Side-chain replacements in a minibinder against an ATP-dependent DNA ligase

The target is an ATP-dependent DNA ligase from Amycolatopsis, possibly a single domain of it.

Target sequence: MKPAFVLHEHWRPRHHFDLRLEEDGVLRSWAVPRGLPPDATGNRLAVAVPDHAMDHLAYEDDTKKVADTGWWEEHDRTEKRILFTLHGRTESVRYALIRTDRDWLLHRTREQPPAQAARS

Starting binder sequence: MDEEELERVYRKIDRLFRDFSESWREGMEATRKAEDPDSPELQRSWDFLFRQLDRAEEELAKIDPELIEALAREY

The two are predicted to dock like this:
């Protein structure tokens, strides 16, 4: 079974994003206020927030929409980092979550896994 | 990269984002409790917080991405 992910886009209280990764029957969640990093220099602060129940995966309302969704794949993990790929609607992109003392950093890696065959 | 250099990069990143996560969580809690979440006072608090974030992320973008990659691979 492939664990799910969702990137939620919110417009309240201000425009921001939340990344949620299915693990152990819950959605491990981070706010990523400026959204996923667009490249290897565009690193983002991520804020760990409480886990959400799995029924939140597809949740939408007037101020919250699913910006991307699919499954995620862990490649490596230590106490201070999680290396993973998000397999979204149109692309697969590898990231790292790197924990600092009080925060997380979300980084898009320069090296990307070989693309899965394009679905056309 | 040796462990001492990785630790220096880690601490530099940590200093850039000092206190933001707690401020974010406090802001979300304050908004949830507010009678008017669109009040000018609350919106000014959010404006301030996002300016701090944008400044920090702008500085973070100046760090050589290879050093960030080393943290992602080795730390």
């Amino acid at each position: 079974m492939k664990p799910a992910f969702v990137l939620h886009e919110h417009w309240r209280p201000r425009h921001h994003f939340d990344l949620r990764l299915e693990e152990d029957g819950v959605l491990r969640s981070w706010a990523v206020p400026r959204g996923l990093p667009p490249d290897a220099t565009g690193n983002r602060l991520a804020v760990a927030v409480p886990d959400h129940a799995m029924d939140h995966l597809a949740y939408e309302d007037d101020t919250k929409k699913v910006a991307d969704t699919g499954w995620w794949e862990e490649h490596d993990r230590t106490e201070k980092r999680i290396l993973f790929t998000l397999h979204g609607r149109t692309e697969s992109v590898r990231y790292a979550l790197i924990r600092t003392d009080r925060d997380w950093l979300l980084h898009r890696t320069r090296e990307q896994p070989p693309a899965q065959a394009a679905r056309s | 990269m040796d462990e001492e250099e990785l630790e220096r990069v880690y601490r530099k990143i940590d200093r850039l984002f000092r206190d933001f996560s707690e401020s974010w969580r406090e802001g979300m809690e304050a908004t949830r409790k507010a009678e008017d979440p669109d009040s000018p006072e609350l919106q000014r608090s959010w404006d301030f917080l996002f300016r701090q974030l944008d400044r920090a992320e702008e500085e973070l973008a100046k760090i050589d991405p290879e050093l960030i990659e080393a943290l992602a691979r080795e730390y």

All structures and outcomes here were predicted computationally, and none has been tested by experiment.

The first variant changed binder Glu57 to Leu, and predicted affinity stayed about level. The glutamate had rested against target Arg44 and hydrogen bonded to the backbone of Leu45. Leucine lost that bond but lay against Arg34 and Arg44, so packing may have compensated. The starting design remained the reference, the best design so far.

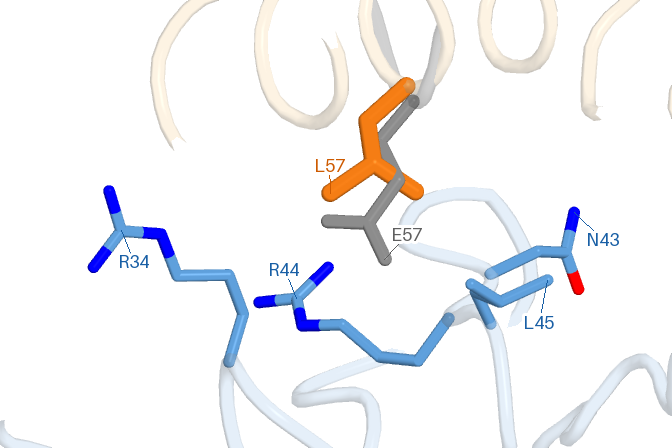
Binder Glu57 to Leu near target Arg34, Arg44 and Leu45, with the old side chain gray, the new one orange and target residues blue. Here and below, any dashes link polar atoms that lie close in one sampled model; the discussion ignores those that don't recur across predictions.

Binder Phe17 to Tyr, together with Gln43 to Tyr, came out behind in the prediction. Phe17, on the first helix, had contacted target Leu45, Asp103 and Leu105. Tyr17 lost Leu105, while Tyr43 settled against target Arg14. A hydroxyl may be unwelcome beside the leucines, but either replacement could have been responsible.

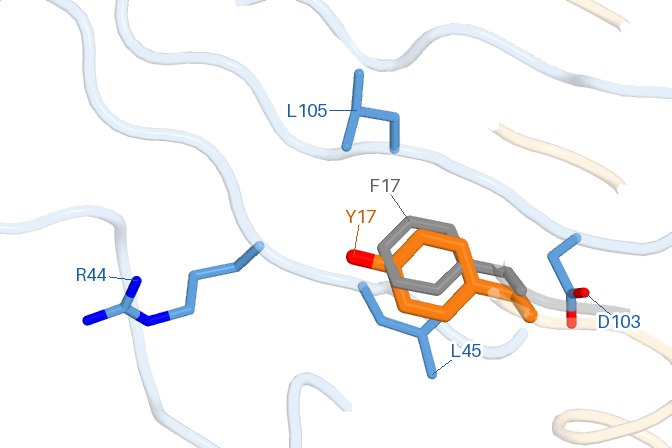
Binder Phe17 to Tyr near target Leu45, Asp103 and Leu105.

Changing binder Ser21 to Ala made no real difference to computed binding. Alanine gave up the side-chain hydrogen bond to target Asp103 but kept the backbone one and still touched Val47, suggesting that the hydroxyl was dispensable.

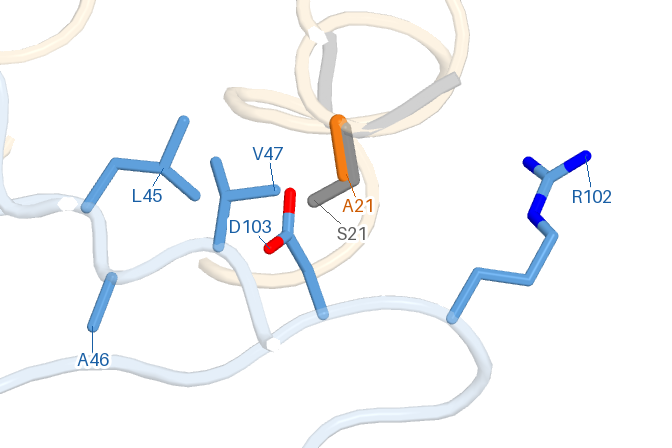
Binder Ser21 to Ala near target Val47 and Asp103.

With binder Arg25 to His, predicted affinity rose. Both side chains hydrogen bonded to the backbone of target Ala48, but histidine also lay against Val47 and Val49. Its compact ring probably suited these nonpolar residues better than a long, charged chain. Elsewhere, the backbone of binder Gln43 gained a hydrogen bond to target Arg14. This variant became the reference.

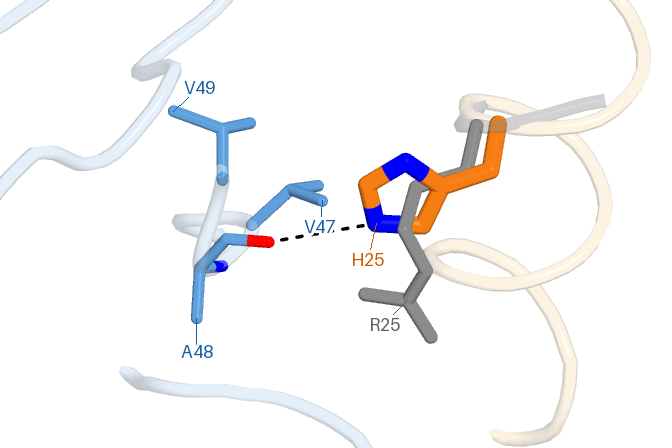
Binder Arg25 to His near target Val47, Ala48 and Val49.

Next came binder Phe17 to His with Trp24 to Glu, and computed binding went down sharply. His17 lost target Leu105 but formed hydrogen bonds to Thr100 and the Trp104 backbone. Trp24 had spanned target His16, Ala31, Pro33 and Val47, of which glutamate reached only Val47. Trading a broad ring for a charge on this largely nonpolar surface is a likely cause, though it was not tested alone.

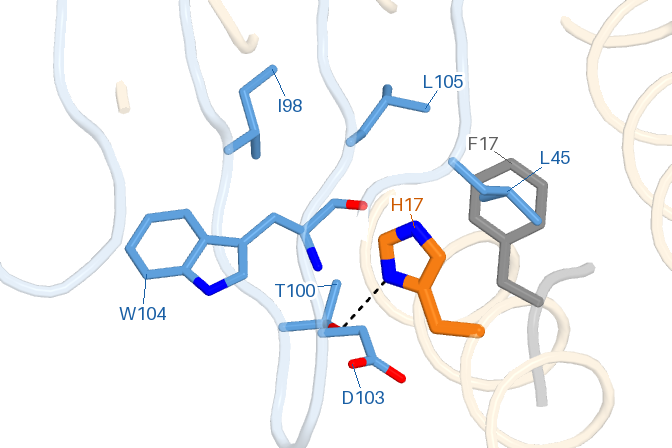
Binder Phe17 to His near target Leu45, Thr100, Asp103 and Trp104.

Pairing binder Ser21 to Phe with Trp46 to Asn made the modelled interaction much weaker. Phe21 pressed against target Arg102 and Asp103 without serine's hydrogen bonds, and neighboring binder Phe20 lost target Pro33 and Val47. On the second helix, Trp46 had covered target Pro13 and Arg14, but asparagine retained only Pro13. Crowding at one site and lost coverage at the other may both have contributed.

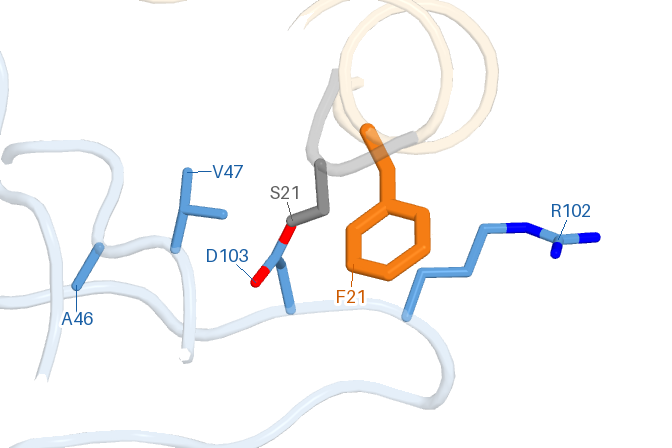
Binder Ser21 to Phe near target Val47, Arg102 and Asp103.

The combination of binder Phe17 to Tyr and Ser21 to Arg was expected to hurt binding. Tyr17 hydrogen bonded to the backbone of target Leu45 but left Asp103 and Leu105. Arg21 formed a salt bridge with target Asp103, at the expense of serine's hydrogen bonds and its Val47 contact. The new polar contacts apparently did not cover the losses.

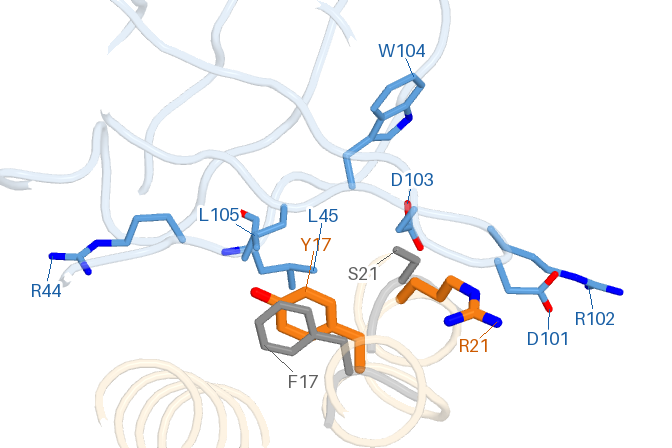
Binder Phe17 to Tyr and Ser21 to Arg near target Leu45, Arg102, Asp103 and Leu105.

Computed binding went down when binder Phe50 was changed to His. The phenyl ring had lain against target Arg14, Pro33 and Arg34, whereas histidine kept only Arg14. Proline and the stems of arginines offer nonpolar surface, which the smaller, more polar ring probably covered less well.

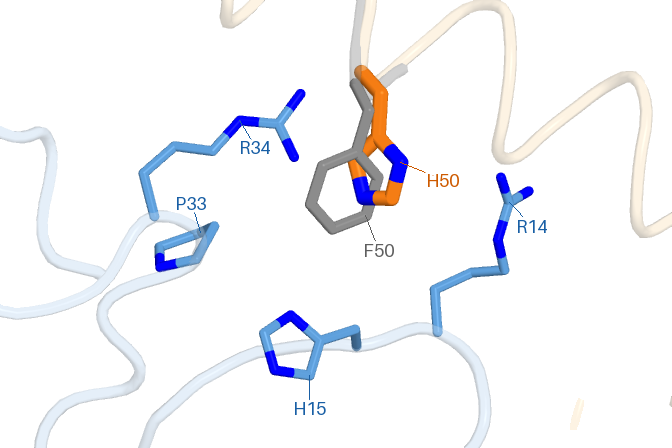
Binder Phe50 to His near target Arg14, Pro33 and Arg34.

Binder Asp14 to Ala left the modelled interaction about as strong as the reference's. Aspartate had hydrogen bonded to target Thr100 and the Asp101 backbone, but also sat near the negative charge of Asp101. Alanine only grazed these residues, so lost bonds and relieved repulsion may have cancelled.

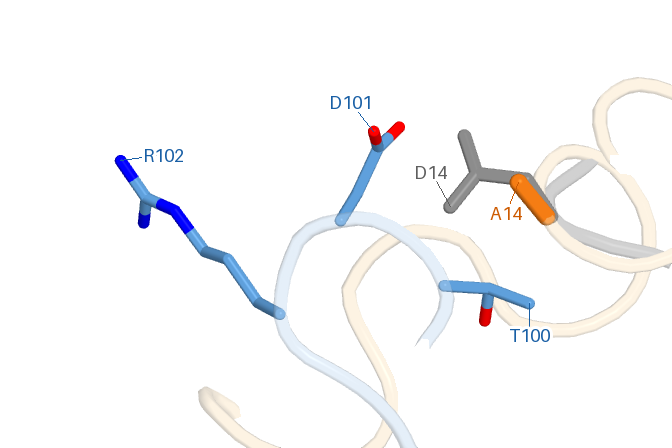
Binder Asp14 to Ala near target Thr100 and Asp101.

Predicted affinity also held steady with binder Asp47 to Trp. The salt bridge to target Arg14 disappeared and the indole made little contact in its place, which suggests that this charge pair contributed little.

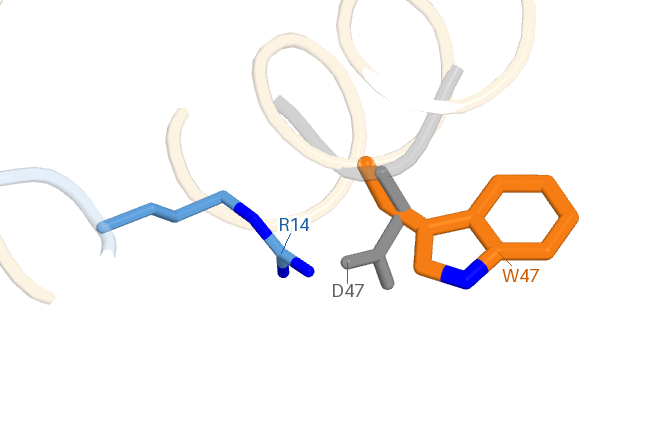
Binder Asp47 to Trp near target Arg14.

Shortening binder Glu57 to Asp made predicted affinity fall. Aspartate lost both target Arg44 and the hydrogen bond to the Leu45 backbone, and merely brushed Arg34 and Asn43. Since leucine had been tolerated here, packing against Arg44 seemed to matter more than carrying a negative charge.

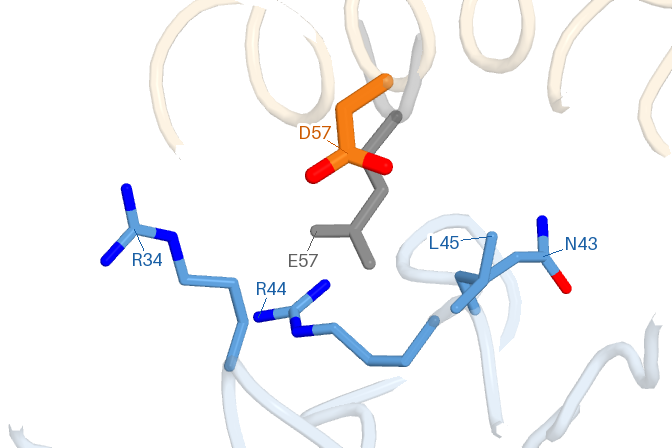
Binder Glu57 to Asp near target Arg34, Asn43, Arg44 and Leu45.

A variant with binder Ile68 to Met and Tyr75 to Phe came out roughly even in the prediction. On the third helix, Met68 kept target Leu105 but lost His107. At the binder's C-terminus, Phe75 loosened the contact tyrosine had made with target Lys80. Together, these small losses seemed tolerable.

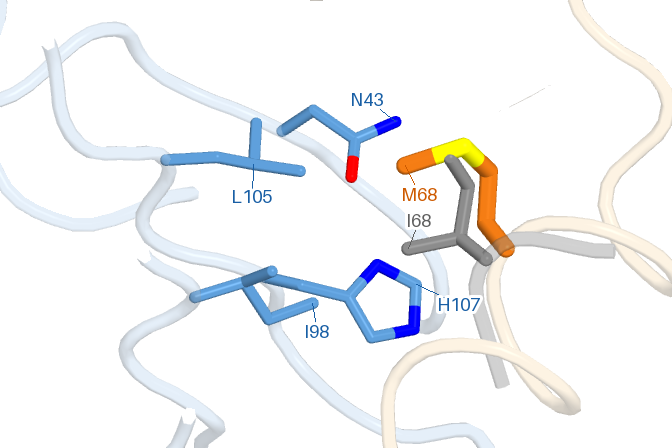
Binder Ile68 to Met near target Leu105 and His107.

Binder Asp54 to Glu plus Leu60 to Phe came out far behind in the prediction. Glu54 still touched target Arg34 but lost the salt bridge, which binder Glu57 took up. Phe60 contacted target Asn43 and Leu105, as leucine had. The extra bulk may have fitted poorly, but the contacts do not explain so large a drop or identify which replacement caused it.

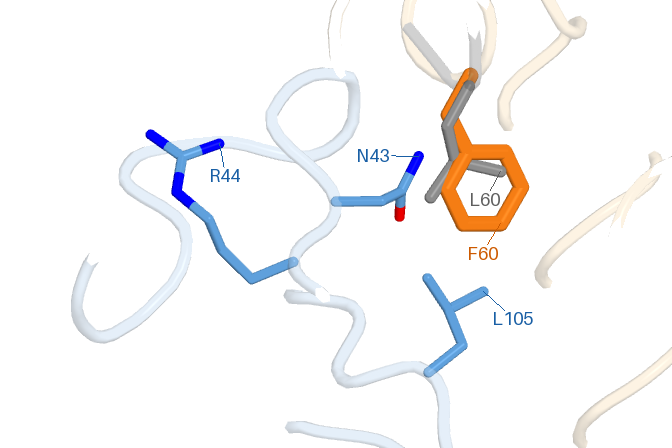
Binder Leu60 to Phe near target Asn43 and Leu105.

Binder Ser21 to Ala, now on the reference containing His25, again left computed binding essentially unchanged. Hydrogen bonds to the target's Arg102 backbone and from the serine hydroxyl to Asp103 vanished, while the Val47 contact and the backbone bond to Asp103 survived. A small side chain appeared to be enough.

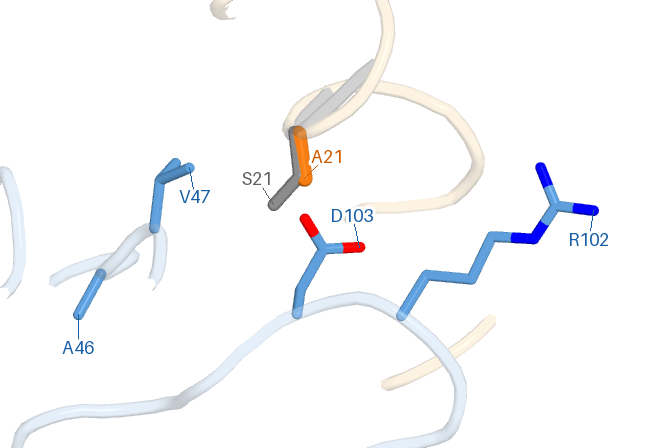
Binder Ser21 to Ala near target Val47, Arg102 and Asp103.

Replacing binder Glu69 with Ser was expected neither to help nor to hurt. Glutamate had run along target His107, Thr109 and Arg110, hydrogen bonding to His107 and the Arg110 backbone. Serine kept only the bond to His107, so the longer reach seemed optional.

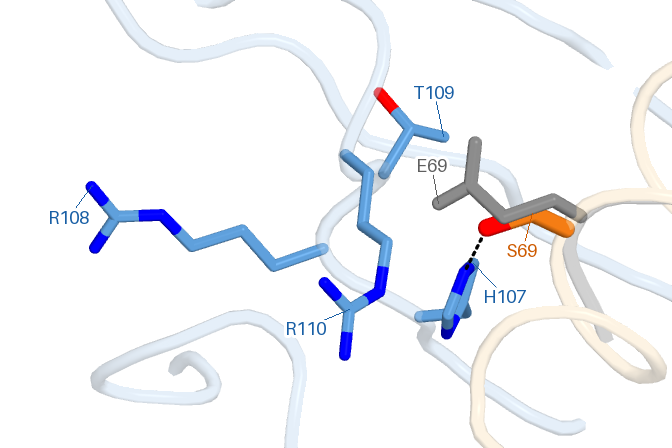
Binder Glu69 to Ser near target His107, Thr109 and Arg110.

For binder Asp14 to Glu, predicted affinity hardly moved. Glutamate stayed against target Thr100 and Asp101, still near the like charge, but without aspartate's hydrogen bonds. Those bonds therefore appeared to be worth little.

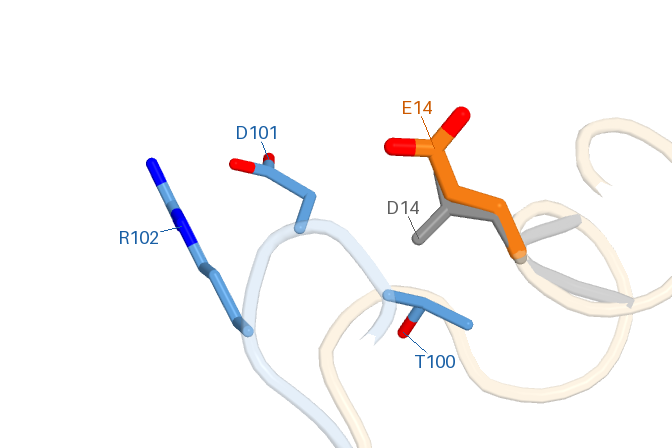
Binder Asp14 to Glu near target Thr100 and Asp101.

Binder Phe17 to Val with Tyr75 to Arg made the modelled interaction stronger. Val17 kept target Leu45 and Asp103 and exchanged Leu105 for Trp104, so losing Leu105 could not by itself explain the earlier setbacks at this position. Arg75 stayed against target Lys80 despite their like charges and added a backbone hydrogen bond to Thr78. Binder Glu22 and Glu57 gained salt bridges to target Arg102 and Arg44, respectively, while binder Asp19 lost its bridge to Arg102. A smaller nonpolar residue may have let the helix settle better, but neither replacement was tested alone. Both were carried into the new reference.

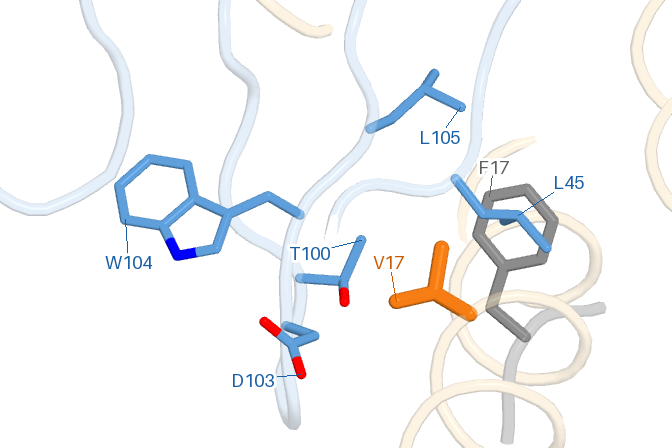
Binder Phe17 to Val near target Leu45, Asp103, Trp104 and Leu105.

On that reference, binder Asp14 to Ala with Leu16 to Ile lowered predicted affinity. Ala14 kept target Thr100 but lost Asp101, and binder Tyr10 also lost its hydrogen bonds to Asp101. Ile16, like leucine, scarcely reached target Leu45. Because Ala14 had been neutral earlier, the cause may have been the beta-branched isoleucine, which is less favorable in a helix, or the changed background.

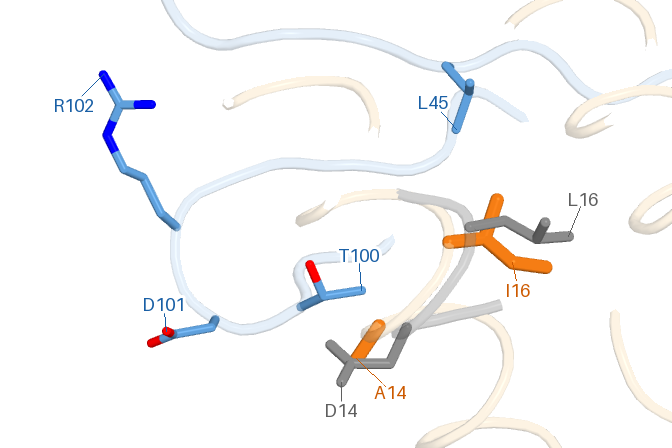
Binder Asp14 to Ala and Leu16 to Ile near target Leu45, Thr100 and Asp101.

The best design overall carried Phe17 to Val, Arg25 to His and Tyr75 to Arg. It came out ahead of the start in the prediction, with a confidently modelled interface.

Final binder sequence: MDEEELERVYRKIDRLVRDFSESWHEGMEATRKAEDPDSPELQRSWDFLFRQLDRAEEELAKIDPELIEALARER

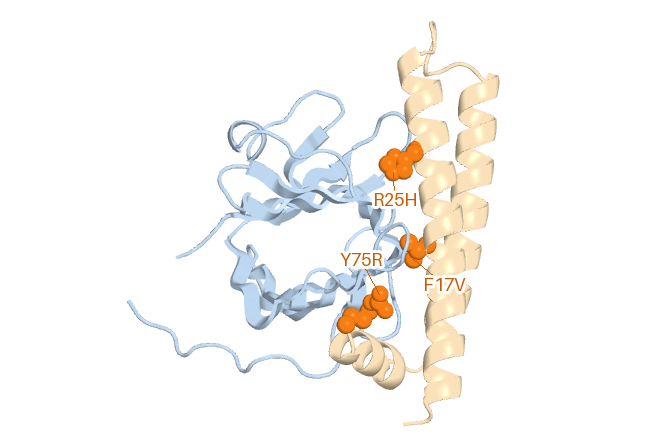
The whole final complex, with the target pale blue, the binder pale orange and side chains that differ from the start as orange spheres.

For this target, the predictions favor nonpolar coverage of Pro13, Pro33, Leu45 and Val47, supplied by aromatic residues at binder positions 20, 24, 46 and 50. The evidence is most direct for Phe50, since Trp24 and Trp46 were replaced only alongside other residues, and Phe20 never was. The predictions also favor histidine at binder position 25 beside target Val47, a small serine or alanine at 21, and glutamate or leucine at 57 to pack against target Arg44. Val17 and Arg75 are favored as a pair, and Asp54 and Leu60 are best retained.

Binder positions 14, 47 and 69 tolerated single replacements that removed polar contacts, so a modelled hydrogen bond or salt bridge need not be important. The predictions argue against histidine at binder position 50 and aspartate at 57. With less certainty, because the replacements came in pairs, they also argue against polar rings at 17, bulky residues at 21, and small polar substitutes for the tryptophans at 24 and 46.